A binder at this site on a fungal phosphoglycerate mutase family protein has to cover exposed aromatic rings on a helical surface crowded with charges. Burying the rings is favorable, but any charge buried with them needs a partner. The binder is a nanobody, with both chains numbered sequentially. All structures and binding effects here are predicted rather than measured.

Target: MGWFDDSSDQAQAYEEVTQRPHEAKWSHELIGGAAAYEAAKAYEDHVAQNGHPDEHAQAKEILAGAIGFFVDREVETKGLDFIDREKAKRHAQQQAEEQLNNQYGDRW

Starting nanobody: EVKLVESGGGLVQPGGSLRLSCAASGSLSILGAVGWYRQTPGKQRDLVADIYVGDYTFYGDSVKGRFTISRDNTKNTVYLQMNSLKPEDTAVYYCYGETFTKTEYWGQGTQVTVSS

Here is the predicted structure of the unmutated complex.
């Protein structure tokens, strides 16, 4: 199902960013958590249609791409130029890679 | 490999509408973002709208509320519905796609001219 349970920081960040943006206290941690959650969903959708990558590094690049699209578009859409995008992406990547390994760590 | 081909451009009066289509030769599922840029002579290409990370949509400020992007995966086609067109929307519109691993694909462009 999902990489992050409903009570996780990432699921809550995702809900806050997507469902209650006007109440959000924006930080690189909030966007990063939401981005990690979304990247997990994007990864599963991608592999369902295109197959799993052969290499662990390629799986990480797919997560990084999804994180990058989400963070960059959300910062631009919501006018959040004060957010350190690179910190948000690193925060998201660390969380998403942890779950990638929990889900598929023995695959590589 | 994805090949993108635009259609639907043309001449239209201010206040009119056009629908652009972008047909992909490969599956859209490999793209992390797919959408439309536009360019006027002597300027850089500007992102008009895209669909990213599956279902999220982005719109540039100048088109928000007037343009709608959509996708039909069964036809491997992305659409840009452009309403309430203004002379400043005159440009060459390019379909683009980008994979999660940063490979970019660009169409050849279709001219949209909004003229009173």
């Amino acid at each position: 199902m999902g990489w992050f349970d409903d009570s996780s920081d990432q699921a809550q960040a995702y809900e806050e960013v997507t469902q209650r943006p006007h109440e959000a206290k924006w930080s690189h941690e909030l966007i990063g958590g939401a981005a990690a959650y979304e990247a997990a969903k994007a990864y599963e959708d991608h592999v369902a249609q295109n197959g799993h990558p052969d290499e662990h590094a390629q799986a990480k690049e797919i997560l990084a791409g999804a994180i990058g699209f989400f963070v960059d578009r959300e910062v631009e859409t919501k006018g959040l130029d004060f957010i350190d995008r690179e910190k948000a992406k690193r925060h998201a990547q660390q969380q998403a890679e942890e779950q990638l390994n929990n889900q598929y760590g023995d695959r590589w | 490999e994805v090949k993108l081909v635009e259609s639907g451009g043309g001449l239209v009066q201010p206040g009119g509408s056009l629908r652009l289509s972008c047909a992909a030769s490969g599956s859209l599922s490999i793209l992390g973002a797919v959408g439309w840029y536009r360019q006027t002579p002597g300027k850089q290409r500007d992102l008009v709208a895209d669909i990213y990370v599956g279902d999220y949509t982005f719109y540039g400020d100048s088109v928000k509320g007037r343009f709608t992007i959509s996708r039909d995966n069964t036809k491997n086609t992305v659409y840009l519905q452009m309403n309430s067109l203004k002379p400043e929307d005159t440009a060459v519109y390019y379909c683009y796609g980008e994979t999660f691993t940063k490979t970019e694909y660009w169409g050849q462009g279709t001219q949209v001219t909004v003229s009173s």

Each variant is compared with the parent sequence, the best design so far. Replacements always refer to the binder.

The first variant is p.Leu31Phe + p.Val53Ala + p.Phe100Tyr. Leu31 has no stable contact, Val53 meets target Glu38 and Phe69, and Phe100 lies against target His46, Ile62, Gly65, Ala66 and Phe69. Predicted affinity falls sharply, and no reliable complex emerges. A hydroxyl may suit Phe100's largely apolar surroundings poorly, though it is not tested alone.

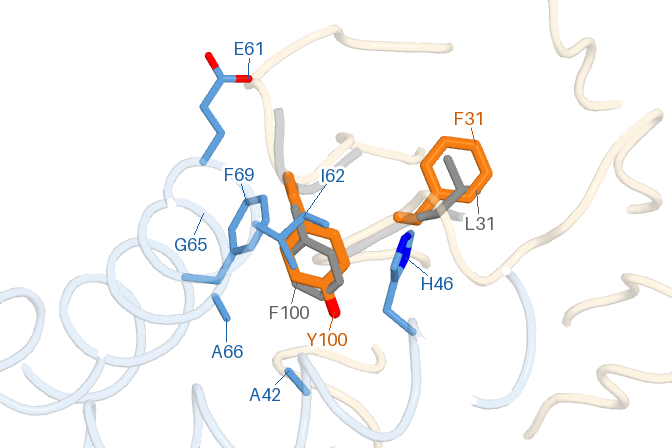
Replacements p.Phe100Tyr and p.Leu31Phe with target His46, Ile62 and Phe69; old side chains are gray, new ones orange and target residues blue. Here and below, any dashes link polar atoms that lie close in one sampled model; the discussion ignores those that don't recur across predictions.

In p.Tyr52Met + p.Val53Ala + p.Phe58Lys, Val53 changes alongside Tyr52, which covers target Phe69, Phe70 and Arg73 and hydrogen-bonds to Glu74, and Phe58, which meets Arg73 and Glu76. This variant is predicted to bind more tightly and becomes the parent sequence. The nanobody shifts: Met52 spans target Glu38, Phe69, Phe70 and Arg73, Ala53 makes backbone hydrogen bonds to Tyr14 and Glu38, and Lys58 pairs with Glu74 despite nearby positive charges. Less bulk may let CDR2 settle closer.

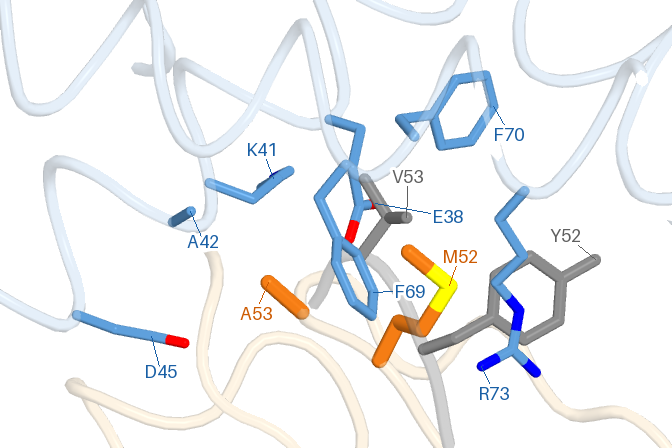
Replacements p.Tyr52Met and p.Val53Ala, superposed, with target Glu38, Phe69 and Phe70.

Next comes p.Ala33Val + p.Tyr56Ile + p.Lys102Val. Ala33 touches target Phe69, Tyr56 meets Thr18 and Phe70 and hydrogen-bonds to Glu74 and Lys78, and Lys102 forms a salt bridge with Asp72. The nanobody is predicted to bind far more weakly, with no dependable placement. Crowding at Phe69 or lost polar partners could be responsible.

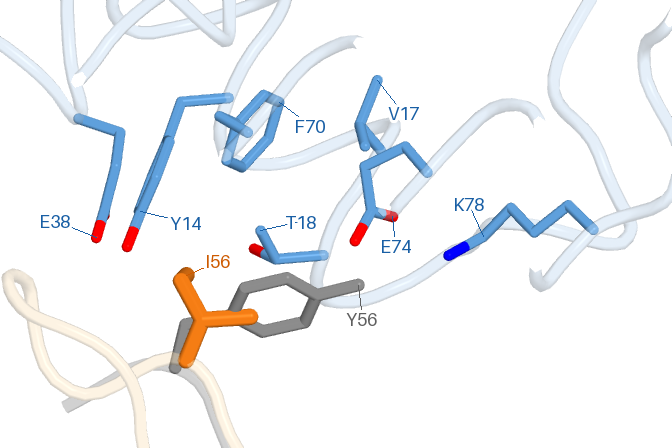
Replacement p.Tyr56Ile, superposed, with target Thr18, Phe70 and Glu74.

Variant p.Ser27Arg + p.Ser29Arg + p.Gly32Asp alters CDR1, where both serines hydrogen-bond to target Gln49, Ser29 also reaches Asp45 and Asn50, and Gly32 grazes Phe69. Predicted affinity falls steeply. The binding mode becomes uncertain, perhaps because these small residues leave little room for bulk and charge.

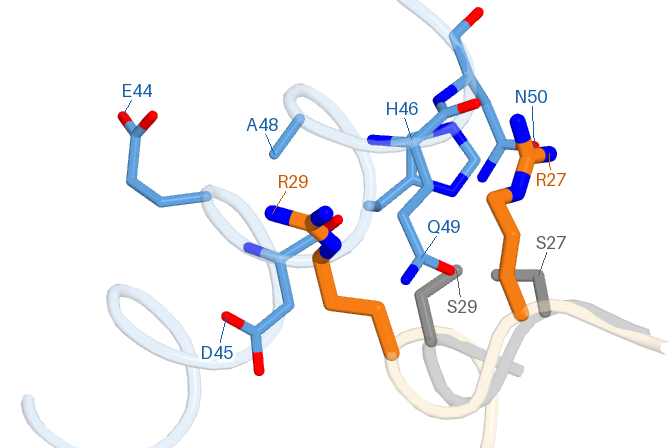
Replacements p.Ser27Arg and p.Ser29Arg, superposed, with target Asp45, Gln49 and Asn50.

With p.Gly54Ala, a methyl group is added where glycine only brushes target Tyr14, Glu38 and Lys41. Predicted affinity rises, and the replacement is kept. Ala54 nestles against these residues and Tyr37, with a backbone hydrogen bond to Glu38. It probably fills a small hollow, outweighing contacts lost elsewhere, including the Lys102 salt bridge.

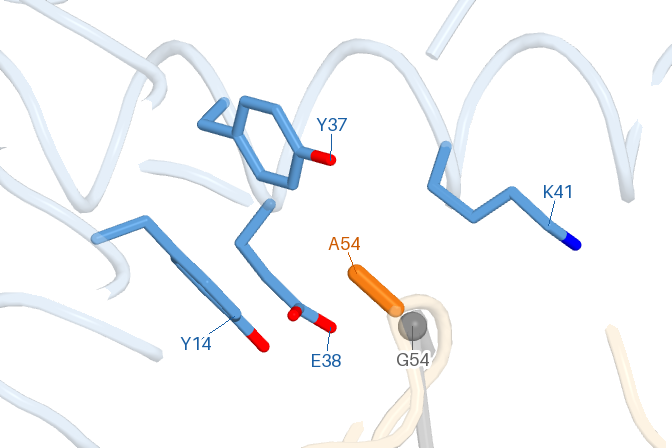
Replacement p.Gly54Ala with target Tyr14, Tyr37, Glu38 and Lys41.

Replacement p.Tyr56Gly removes a ring that contacts target Tyr14, Thr18, Phe70, Glu74 and Lys78. Predicted affinity is essentially unchanged, and the parent sequence stays. Only the backbone hydrogen bond to Tyr14 survives, so the ring apparently contributes little on balance.

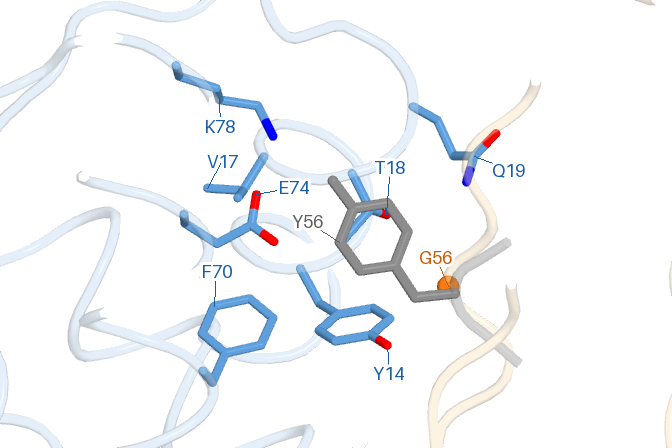
Replacement p.Tyr56Gly with target Tyr14, Thr18 and Phe70.

The same ring is removed in p.Leu31Phe + p.Tyr56Gly + p.Lys102Tyr, where Leu31 still lacks a partner and Lys102 rests against target Phe69. The combination is predicted to bind more tightly and is carried forward. Tyr102 lies against Phe69 and hydrogen-bonds to Asp72, while Phe31 makes no lasting contact. Since Gly56 alone is neutral, Tyr102 is the likeliest contributor, although Phe31 could act indirectly.

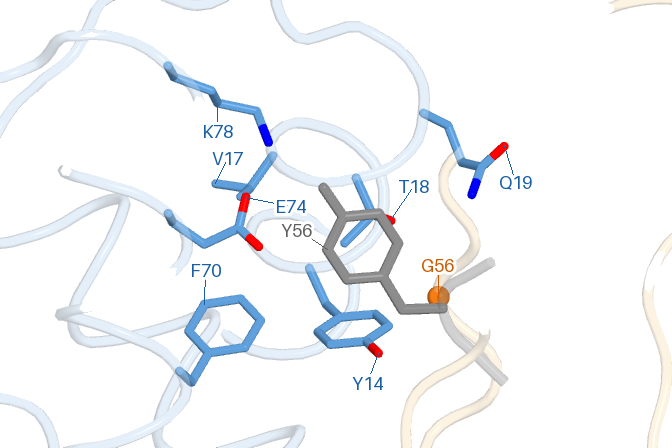
Replacement p.Tyr56Gly with target Tyr14, Phe70 and Glu74.

In p.Ser29Thr + p.Ala53Leu + p.Gly56Ile, the outgoing Ser29 touches target Asp45, Ala53 meets Glu38, Lys41 and Ala42, and Gly56 bonds to Tyr14. Predicted affinity falls a long way. Thr29 moves to Gln49, Leu53 retains only Ala42, and Ile56 reaches Tyr14, Thr18 and Phe70. The backbone hydrogen bonds at 53 and 56 disappear, suggesting that the branched side chains displace CDR2.

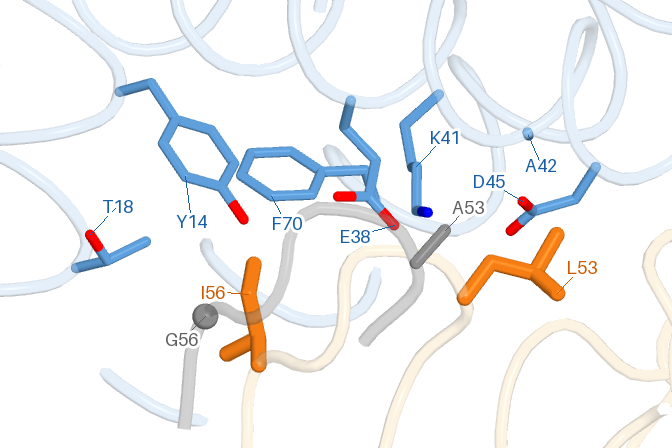
Replacements p.Ala53Leu and p.Gly56Ile with target Tyr14, Glu38 and Ala42.

Variant p.Gly32Ser + p.Ala53Ser + p.Phe100Ala changes Gly32, which skims target Glu38 and Phe69, Ala53 beside Lys41 and Ala42, and Phe100, now against Ala42, Ala66 and Phe69. It is predicted to bind much more weakly and finds no convincing orientation. Loss of the phenyl ring's apolar surface is a plausible cause.

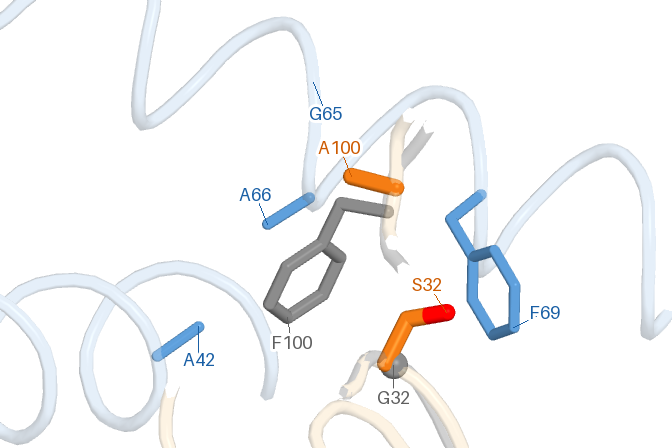
Replacements p.Phe100Ala and p.Gly32Ser, superposed, with target Ala42, Ala66 and Phe69.

All the residues replaced in p.Glu98His + p.Phe100Gly + p.Tyr102Phe touch target Phe69, and Tyr102 also bonds to Asp72. Predicted affinity falls heavily, leaving the geometry unresolved. Removing both a ring and a hydrogen-bonding hydroxyl probably loosens CDR3's hold.

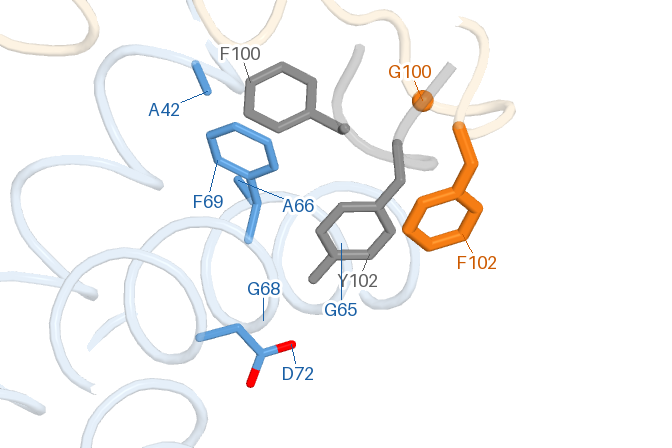
Replacements p.Phe100Gly and p.Tyr102Phe, superposed, with target Ala66, Phe69 and Asp72.

With p.Ser29Thr + p.Gly32His + p.Asp50Tyr, the changes involve Ser29 at target Asp45, Gly32 near Phe69, and Asp50, which is salt-bridged to Arg73. The result is predicted to bind far more weakly. Thr29 keeps Asp45 and His32 reaches Phe69, but Tyr50 merely brushes Glu74. Binder Glu98 takes up Arg73, apparently without making good the lost ion pair or possible crowding at 32.

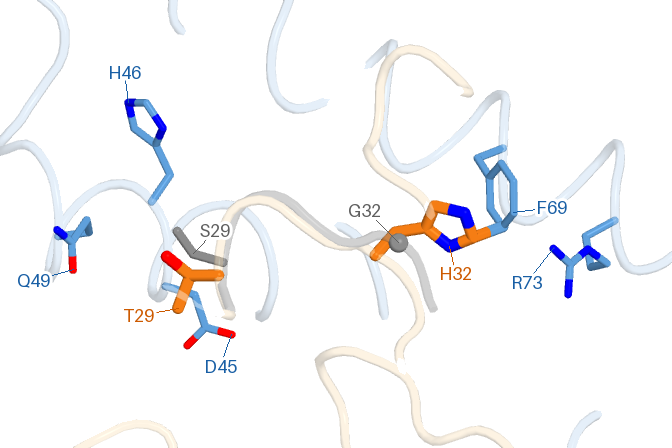
Replacements p.Gly32His and p.Ser29Thr with target Asp45, Phe69 and Arg73.

Variant p.Ser29Leu + p.Gly32Leu + p.Thr99Pro again changes the serine at target Asp45, plus two residues in glancing contact with Phe69. Predicted affinity falls markedly. Leu29 keeps Asp45 and Leu32 gains Ala66 and Phe69, but Pro99 loses contact, and binder Arg71 loses its salt bridge to Asp45. Distorted loops might outweigh the added apolar contact.

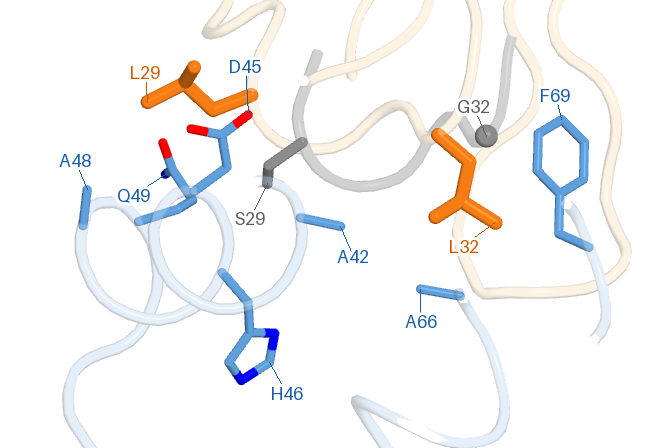
Replacements p.Gly32Leu and p.Ser29Leu with target Asp45, Ala66 and Phe69.

Replacement p.Gly56Arg adds a side chain where only the backbone bonds to target Tyr14. This nanobody is predicted to bind more weakly. Arg56 keeps that bond and pairs with Glu74, but it also approaches Arg73 and Lys78. Repulsion plausibly explains why arginine is costly where tyrosine and glycine are equivalent.

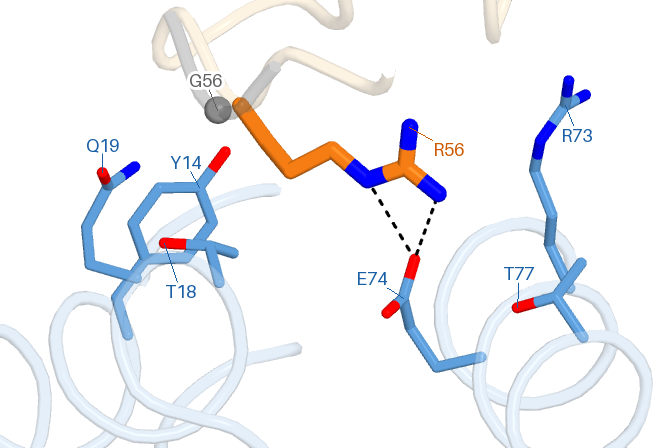
Replacement p.Gly56Arg with target Tyr14, Arg73 and Glu74.

In p.Ser29Thr + p.Thr99Gln + p.Tyr102Leu, Ser29 starts against target Asp45, Thr99 at the edge of Phe69, and Tyr102 between Phe69 and Asp72. Predicted affinity falls. The new residues keep similar contacts, except that Leu102 cannot hydrogen-bond to Asp72. That loss, with the loss of the Arg71 salt bridge, may account for the decline.

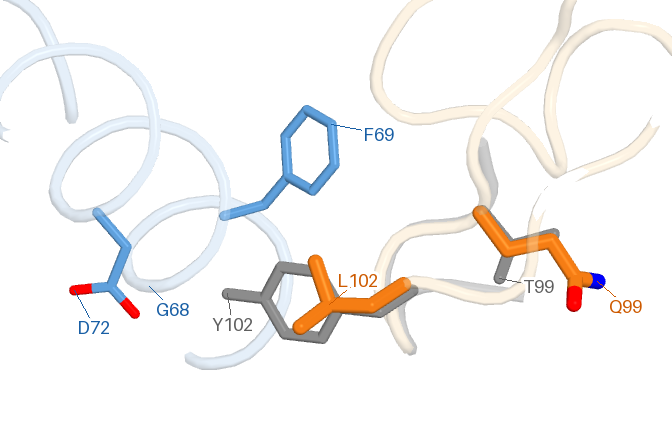
Replacements p.Tyr102Leu and p.Thr99Gln with target Phe69 and Asp72.

Variant p.Ser27Asn + p.Phe100Gly + p.Tyr102Trp replaces a serine hydrogen-bonded to target Gln49 and both CDR3 rings on Phe69. It is predicted to bind much more weakly. Asn27 touches Gln49 without bonding, Gly100 scarcely reaches Phe69, and Trp102 spreads over Phe69, Asp72 and Arg73. A larger ring at 102 seems unable to offset the missing phenyl group and hydrogen bonds.

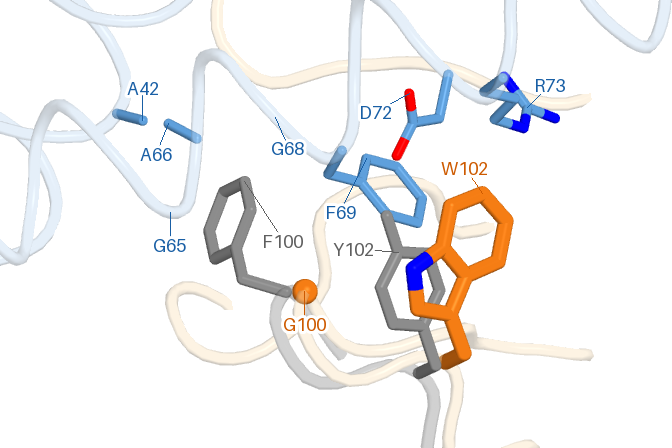
Replacements p.Tyr102Trp and p.Phe100Gly with target Ala66, Phe69 and Asp72.

Replacement p.Ala53Gln lengthens the residue beside target Glu38, Lys41 and Ala42. Predicted affinity holds steady, so Ala53 stays. Gln53 preserves the backbone bond to Glu38, adds one to Lys41 and reaches Asp45, while binder Arg71 loses its salt bridge there. Size alone therefore seems not to be the limit at 53.

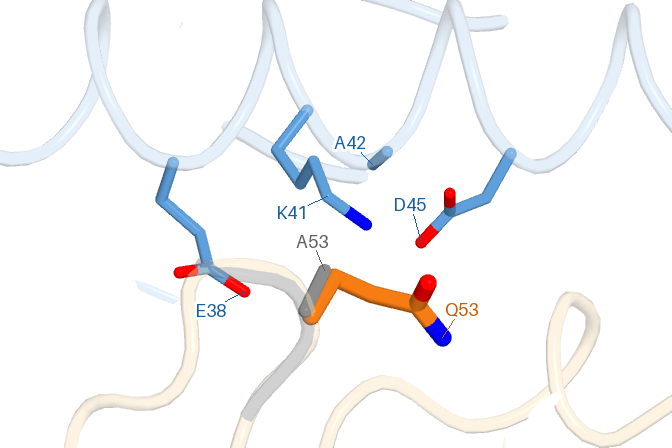
Replacement p.Ala53Gln with target Glu38, Lys41 and Asp45.

With p.Asp55Tyr, a ring replaces an acid that only grazes target Tyr14. There is no appreciable change in predicted affinity, and the parent sequence stands. Tyr55 leans on Lys41, but Arg71 again releases Asp45, so gain and loss may cancel.

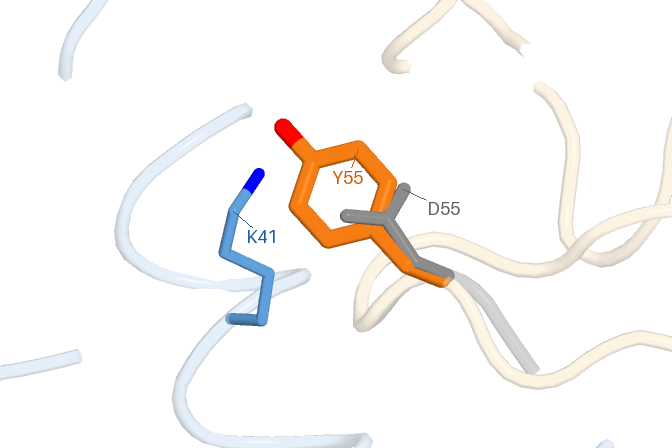
Replacement p.Asp55Tyr with target Lys41.

The best design is p.Leu31Phe + p.Tyr52Met + p.Val53Ala + p.Gly54Ala + p.Tyr56Gly + p.Phe58Lys + p.Lys102Tyr. It is predicted to bind far more tightly than the starting nanobody, with a confidently modelled interface.

Final nanobody: EVKLVESGGGLVQPGGSLRLSCAASGSLSIFGAVGWYRQTPGKQRDLVADIMAADGTKYGDSVKGRFTISRDNTKNTVYLQMNSLKPEDTAVYYCYGETFTYTEYWGQGTQVTVSS

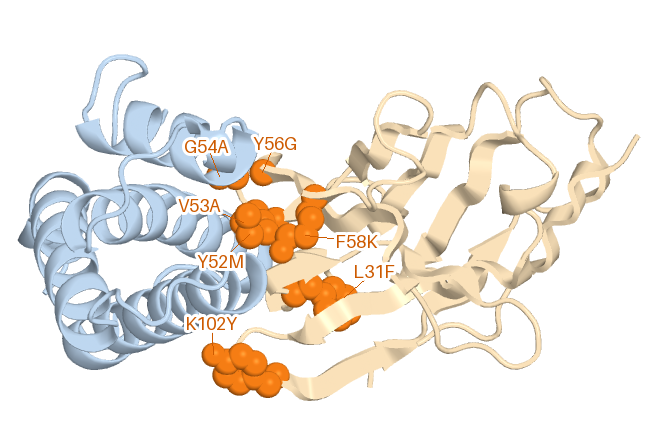
The final complex, with the target pale blue, the binder pale orange and changed side chains as orange spheres.

The predictions favor a binder that surrounds target Phe69 with Ala33, Glu98, Phe100 and a Tyr102 whose hydroxyl reaches Asp72. They also favor a close-fitting CDR2, with flexible Met52 against target Phe70, alanine at 54 beside Tyr14 and Tyr37, and backbone hydrogen bonds to Tyr14 and Glu38. Position 53 accepts alanine or glutamine, 55 aspartate or tyrosine, and 56 needs no side chain. Polar support comes from binder Asp50 at target Arg73, Lys58 at Thr77, Arg71 at Asp45 and Ser27 at Gln49.

Arginine at 56 is best avoided. So, more tentatively, are replacing Phe100 or Asp50, enlarging Ser29 or Gly32, and placing branched apolar residues at 53 and 56, since these changes appear only in combinations.